Side-chain replacements in an antibody Fv modelled against a bacterial plasmid stabilization protein

Target, plasmid stabilization protein: MSSTWQAWSVIWLPQAAKDMRRLDQKTRERVFDAVGRYAQTGVGDVKMLVGGSNEWRLRVGDWRVRFTVELDPRGMHVLHVLARGKAYER

Starting Fv, heavy chain (HC) and light chain (LC): VH: EVQLVESGGGLVQPGGSLRLSCAASGFTSKYLYFHWVRQSPGKGLEWVARIRPDGSNPRYADSVKGRFTISADTSKNTAYLQMNSLRAEDTAIYYCSRFPTEQADSLGYWGQGTLVTVSS VL: DIQMTQSPILLSASVGDRVTITCRASQDIRYQVAWYQQRTNGSPRLLIYSTFMLGSGVPSRFSGSRSGTDFTLTISSLQPEDEADYYCQQSYNGRYTFGAGTKVEIK

Here is the predicted structure of the unmutated complex.
């Protein structure tokens, strides 16, 4: 069942790293695990953001992980980790 | 608690073969890649191979491609490194490593290592 | 092949000092750098991944940074238990290349 998914390398960009440091430990671990699971298996609540930015959002409880993908090298670039309300305000 | 235990190292003559094992325990995810990394006296660290625990998506360093085969047995949560056509430069401590979550690109947990010596 | 040129090879410093170790990549590798610590007779231990991200259980005195193709590991206040070998590692495009290492000694 996982044979069709090619794993992504996860790259935490500077602002996303700052966002993660501000979370409590339990939330940070939950977000970290969800991002890794999606990158490795494709399992996750992911949608492309409206507006043609080629930006995607992974939902993790009350949090939204915003990312882009690149193919050369194959990478999932995490831009932000935002609370649900703030994700809509960009 | 999480553990990685390597085994199967030993002394072998050039051209010989060995099979290394890495038994994992205490990990909650079934999707963590297994990696093999070796360390030569005086040479430092060299990544060797990786595989998903379901046996898919193997990758190899150029220095071992064609001679080494990585495999995995999901039911035993164990990875293997079949090393054929061994050369003196393959002498090293071989470590098994995994990242602590489903992130694939870092080497978070490391075993104790198993020594492989290739010598006449 | 991507080379990771690590410096210095040997660093001698006192407890409490700020210590920096640098790796230069031979090409652009984005943020795909990790740092490892290896104490005498020990296995490597992950300190930093994705240039900035602190590994689990790693003290906050460790940090990572990037300027172009130069990557830096910083120990803000050296402790006796930080005496070890340190390695950088790139993971660009599924390739894993380590620097040659830096030995950190306490004076």

The site spans target strand residues V10, I11, W12, E70 and H77, helical residues including P14, A17, M20, F32, G36, Q40 and T41, and loop residues such as L13 and P73. Binder residues are marked HC or LC and numbered sequentially along each chain; unmarked residues belong to the target. All structures and binding effects described here are computed, and none is measured. Each trial modifies the best design so far, called the reference, and is compared with it.

Trial 1 combines E to Y at HC position 102 with R to D at LC position 30, and the pair ranks better. HC E102 only grazes Q40, whereas tyrosine lies against V10, G36 and Q40. LC position 30 gives up a salt bridge with E70 for contact and a hydrogen bond with H77. LC S50 gains a hydrogen bond to the W12 backbone, and HC D105 approaches the like-charged E29. The aromatic ring plausibly covers the helix surface better, but the two contributions cannot be separated. Both replacements enter the reference.

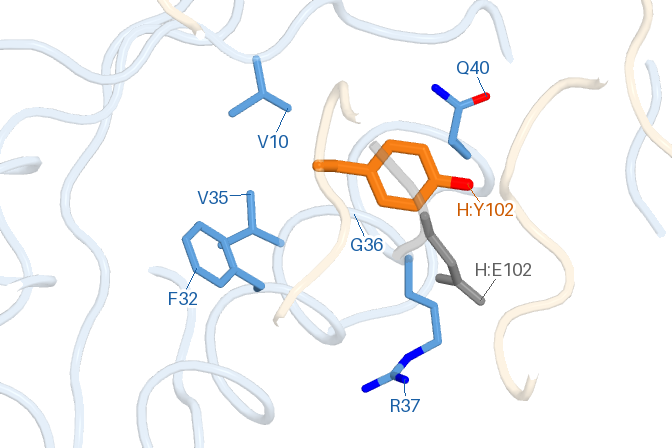
E to Y at HC position 102 near target V10, G36 and Q40, with the old side chain gray, the new one orange and target residues blue. In every panel, a dashed line is a polar contact in that particular model; the text goes by what most predictions agree on, which may be fewer bonds.

In trial 2, R to N at HC position 52 is disfavored by the calculation. The long arginine lightly touches S2, W5, A7 and Q40, while asparagine makes no lasting contact. HC Y102 also trades Q40 for F32. Lost reach may explain the result, and the reference is unchanged.

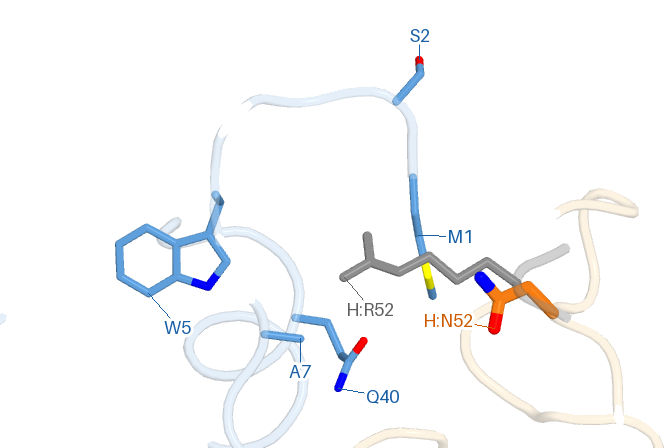
R to N at HC position 52, with target S2, W5, A7 and Q40.

Trial 3 makes three LC replacements, Y to V at position 31, Q to L at position 32 and S to I at position 50, for a large predicted loss. The variant cannot be placed reliably on the target. In the reference, LC Y31 covers I11 and L13, LC Q32 meets I11, and LC S50 hydrogen-bonds to the W12 backbone. Aliphatic side chains remove a ring and polar groups along this strand, although no single replacement can be blamed.

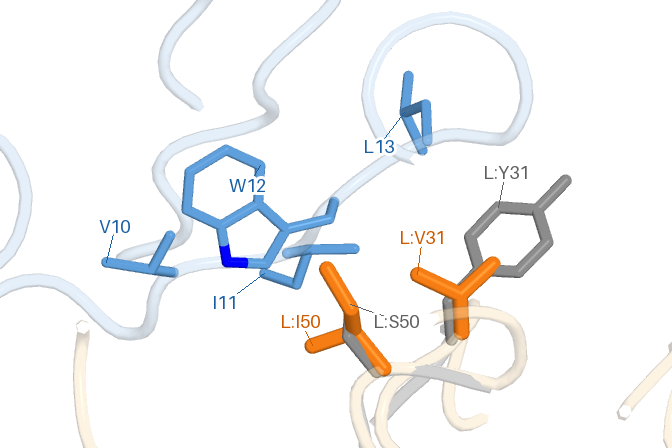
S to I at LC position 50 and Y to V at LC position 31, overlaid on the reference pose near target V10 to L13.

Trial 4, Y to R at HC position 33, ranks worse. The tyrosine both rests on Q40 and hydrogen-bonds to it, and arginine keeps neither interaction. A rigid ring probably presents its polar group to Q40 better than a flexible, charged chain does.

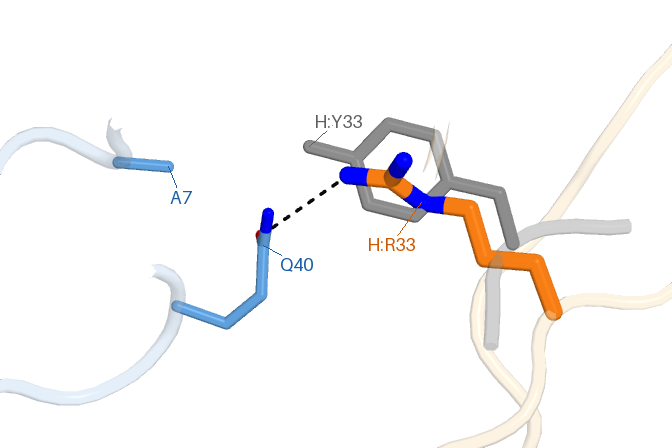
Y to R at HC position 33, with target A7 and Q40.

Trial 5 joins D to E at HC position 54, Y to F at LC position 31 and S to G at LC position 50. The set is strongly disfavored by the calculation and yields no dependable pose. In the reference these residues meet M1, the I11 and L13 pair, and W12, respectively. Both LC replacements delete a hydroxyl, and LC S50 is altered here as in trial 3, which suggests without proving that its bond to W12 matters.

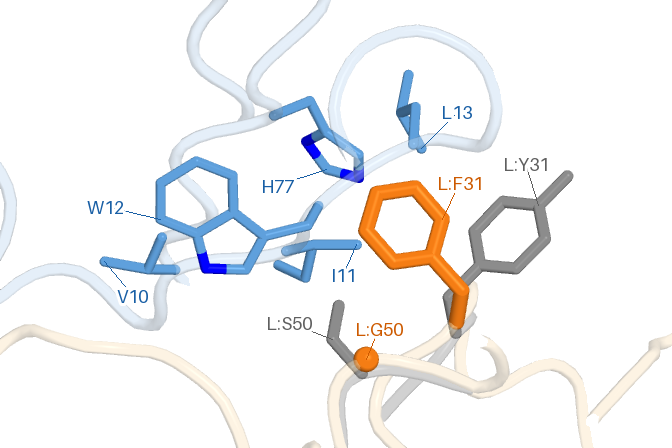
Y to F at LC position 31 and S to G at LC position 50, overlaid on the reference pose near target I11, W12 and L13.

In trial 6, S to P at HC position 29 and T to D at HC position 101 are predicted to be tolerated, ranking about level with the reference. The serine only brushes D33 and the threonine V10 and Q40, and neither new residue holds a contact. Little seems to be at stake in this pose, and the pair is not adopted.

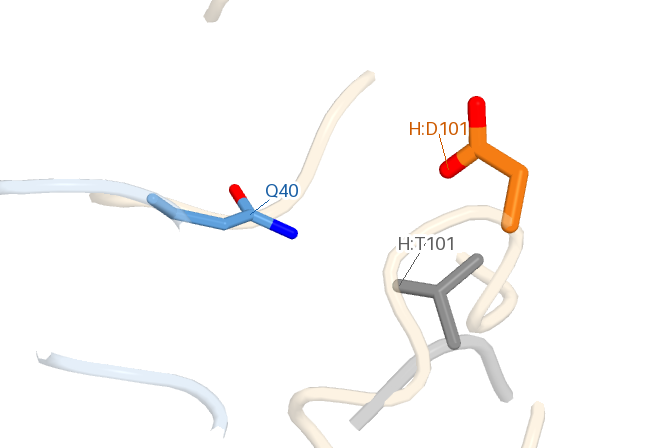
T to D at HC position 101, with target Q40.

Trial 7, A to P at HC position 104, is predicted to be severely damaging. The alanine sits against F32, and the proline variant has no trustworthy pose. Proline restricts the backbone and removes its amide hydrogen, so it may distort the HC CDR3 loop.

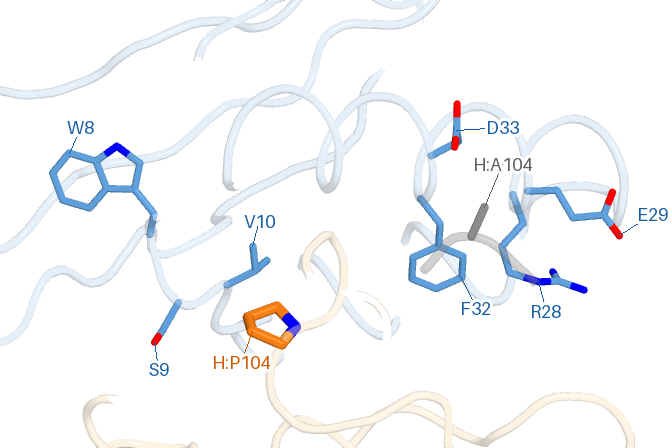
A to P at HC position 104, overlaid on the reference pose near target V10, E29 and F32.

With Y to R at LC position 49, trial 8 ranks far worse. This framework tyrosine lies against F32, and without it the binding geometry is uncertain. Exchanging an aromatic partner for a charge probably suits this hydrophobic patch poorly.

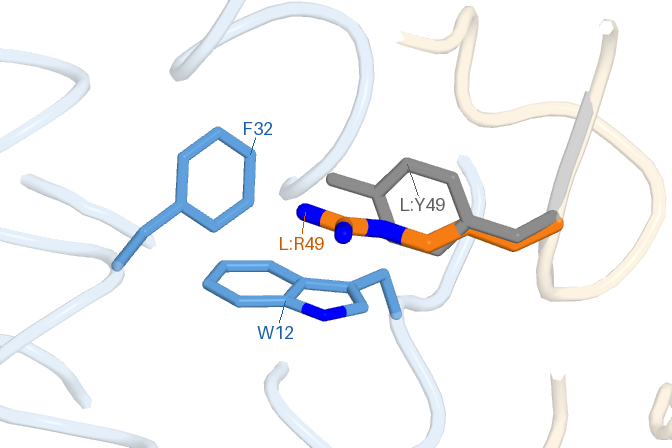
Y to R at LC position 49, overlaid on the reference pose beside target W12 and F32.

Trial 9 introduces D to V at HC position 54, Q to Y at HC position 103 and F to W at LC position 52, giving a large predicted loss. No reliable complex emerges. In the reference, HC D54 meets M1, HC Q103 skims F32, and LC F52 rests on P14 while its backbone hydrogen-bonds to R21. Two replacements add bulk, so crowding is possible, but this trial cannot locate it.

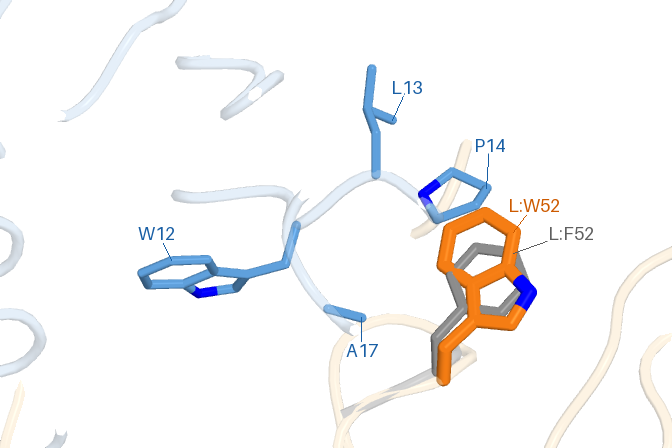
F to W at LC position 52, overlaid on the reference pose near target L13, P14 and A17.

Trial 10, A to S at HC position 104, is favored by the calculation. Both residues lie against F32, so the contacts do not explain the gain. Serine stays small, keeps the backbone freedom that proline removes, and adds a hydroxyl. It is carried into the reference.

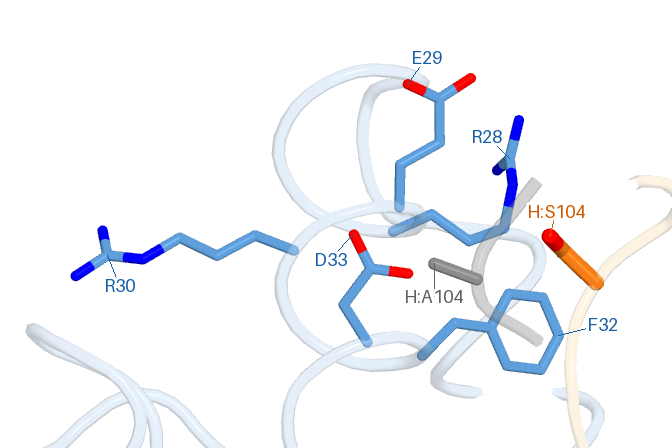
A to S at HC position 104, with target E29, F32 and D33.

Trial 11 pairs Y to S at HC position 31 with F to I at LC position 52 and ranks far worse. The variant finds no well-defined placement. The replacements remove one ring from Q40 and T41 and another from P14, and either could be responsible on this evidence.

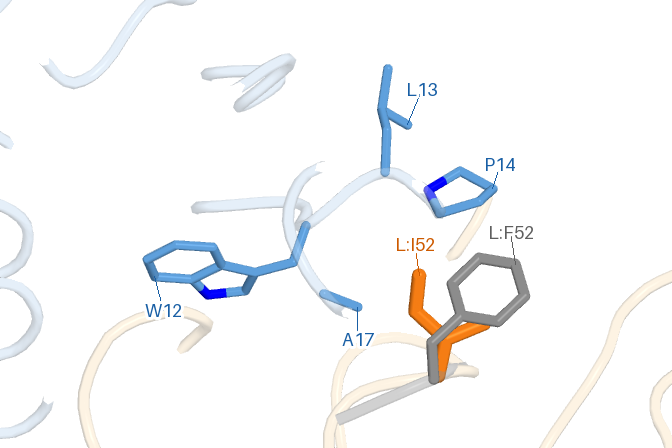
F to I at LC position 52, overlaid on the reference pose near target P14 and A17.

In trial 12, F to S at LC position 52 is predicted to be neutral. Serine loses the P14 contact but hydrogen-bonds to R21 through its backbone, and LC Y31 takes up P14. HC Y102 loses a hydrogen bond to Q40, and HC S104 leaves F32. The phenyl ring appears dispensable, which shifts suspicion in trial 11 toward the loss of HC Y31, although isoleucine itself could fit badly. The reference stays as it is.

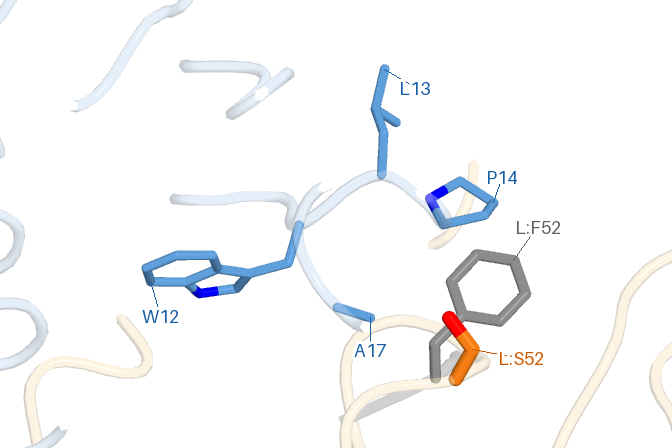
F to S at LC position 52, with target L13, P14 and A17.

Trial 13 combines Q to Y at HC position 103 with D to S at LC position 30 and is strongly disfavored by the calculation. Its pose is unresolved. The glutamine has only slight contact with F32, while the aspartate touches and hydrogen-bonds to H77. Added bulk at the first site or a lost carboxylate at the second could account for the result.

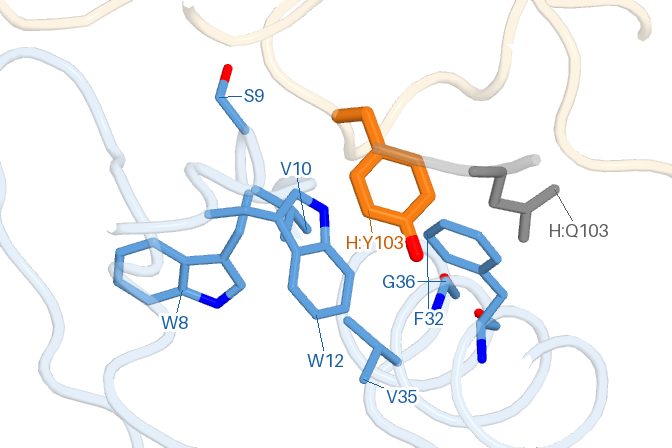
Q to Y at HC position 103, overlaid on the reference pose near target V10, W12 and F32.

Trial 14, Y to R at HC position 102 with S to D at HC position 104, gives a predicted loss. Arginine keeps G36 but gives up V10 and Q40, and lands against the positively charged R37. Aspartate loses the serine's contact with F32. Charge repulsion and poorer hydrophobic contact may both contribute.

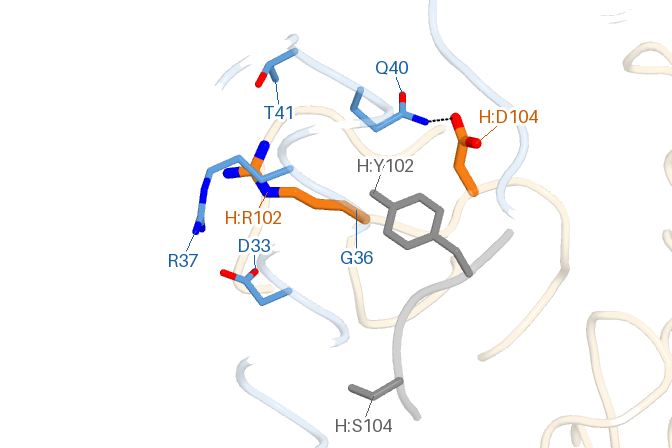
Y to R at HC position 102 and S to D at HC position 104, with target D33, G36, R37 and Q40.

In trial 15, L to F at HC position 32 and D to N at LC position 30 rank far worse. The model cannot settle on a pose. HC L32 has no persistent target contact, so a larger residue might act by disturbing the antibody's own loop. Asparagine removes the negative charge beside H77, but its effect is not isolated.

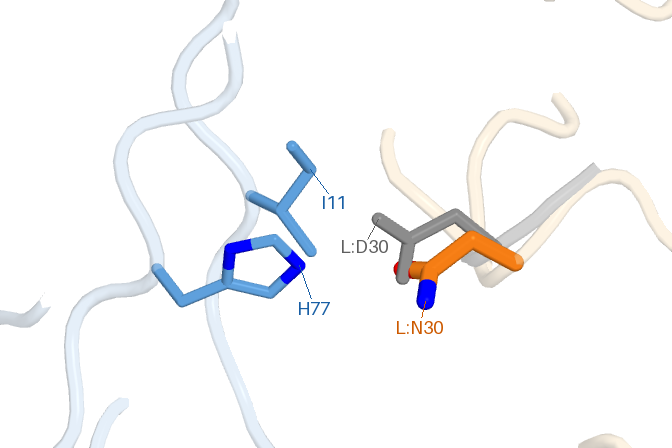
D to N at LC position 30, overlaid on the reference pose beside target I11 and H77.

Trial 16 makes Q to Y at HC position 103 alone, and it is predicted to be highly damaging. Tyrosine reaches V10, W12 and F32, where glutamine scarcely meets F32, so the contacts do not explain the loss. The ring may fit only at a cost to loop geometry. This replacement could by itself account for trials 9 and 13, leaving its companions there unjudged.

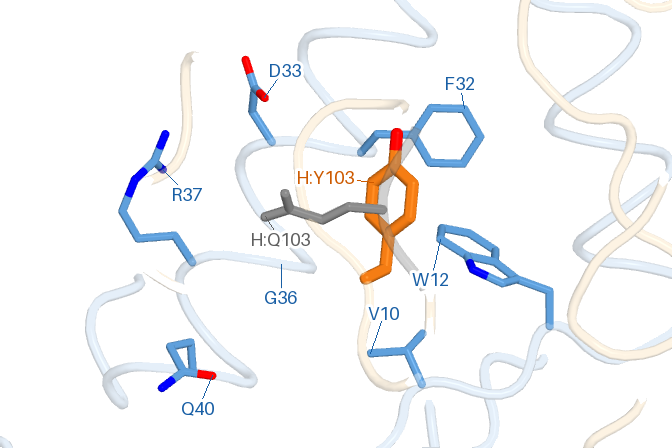
Q to Y at HC position 103, with target V10, W12, F32 and G36.

Trial 17, Q to R at LC position 32, ranks about the same as the reference. Arginine keeps I11, extends to P73 and hydrogen-bonds to the R74 backbone. LC F52 adds L13 and A17, while HC Y102 loses its hydrogen bond to Q40. These changes may offset each other, and the replacement is not retained.

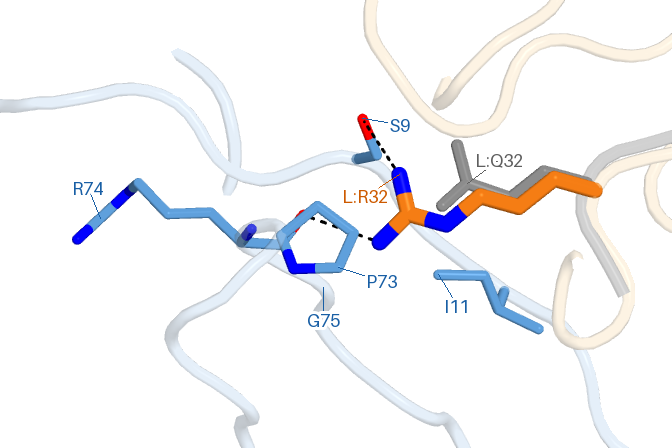
Q to R at LC position 32, with target I11, P73 and R74.

Trial 18 brings together L to F at HC position 107, Q to R at LC position 32 and F to S at LC position 52, for a large predicted gain. LC R32 again meets I11, P73 and the R74 backbone, and LC S52 only grazes P14, A17 and R21. HC position 107 has no stable target contact before or after. The pose shifts: HC T101 settles on G36 and Q40, HC Y102 moves from Q40 to F32, and HC S104 leaves F32. Each LC replacement is neutral alone, so the gain may reflect an indirect effect of HC F107 or cooperation within the set. All three enter the reference.

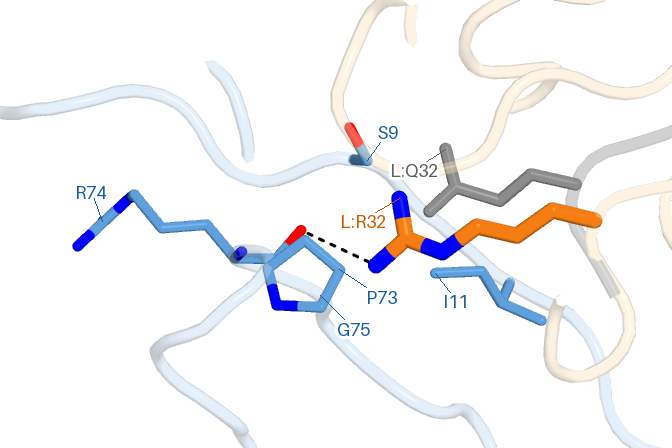
Q to R at LC position 32, shown with target S9, I11, P73, R74 and G75.

This design is the overall best and ranks far better than the start. It carries HC Y102, S104 and F107 with LC D30, R32 and S52.

Final sequences: VH: EVQLVESGGGLVQPGGSLRLSCAASGFTSKYLYFHWVRQSPGKGLEWVARIRPDGSNPRYADSVKGRFTISADTSKNTAYLQMNSLRAEDTAIYYCSRFPTYQSDSFGYWGQGTLVTVSS VL: DIQMTQSPILLSASVGDRVTITCRASQDIDYRVAWYQQRTNGSPRLLIYSTSMLGSGVPSRFSGSRSGTDFTLTISSLQPEDEADYYCQQSYNGRYTFGAGTKVEIK

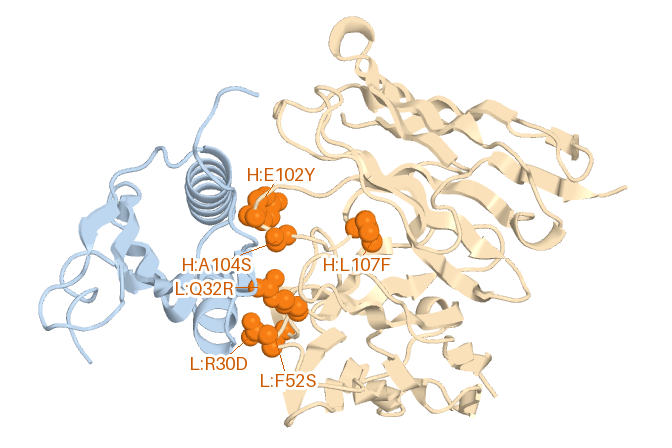
The final complex, with the target pale blue, the binder pale orange and side chains that differ from the start as orange spheres.

The confidently modelled final interface suggests that this target favors hydrogen bonds along its strand, flanked by hydrophobic contacts. HC D105 bonds to S9, HC S104 to the V10 backbone, and both LC S50 and the HC Y102 backbone to W12. LC Y49 covers W12, HC Y102 covers F32, and LC M53 spans W12, A17, M20 and F32. HC Y31 and HC T101 hold the helix around Q40, and LC Y31 meets L13 and P14. LC R32, LC Y92 and LC N93 gather at P73, while LC D30 bonds to H77 despite the nearby like charge of E70.

The predictions favor tyrosine at HC position 33 and LC position 49, the long arginine at HC position 52, and a small serine at HC position 104. With support only from combined replacements, they also favor tyrosine at HC positions 31 and 102 and LC position 31, serine at LC position 50, aspartate at LC position 30, and HC F107 together with LC R32 and LC S52. They disfavor tyrosine at HC position 103, proline at HC position 104, and arginine in place of the tyrosines at HC position 33, LC position 49 and probably HC position 102, where it approaches R37.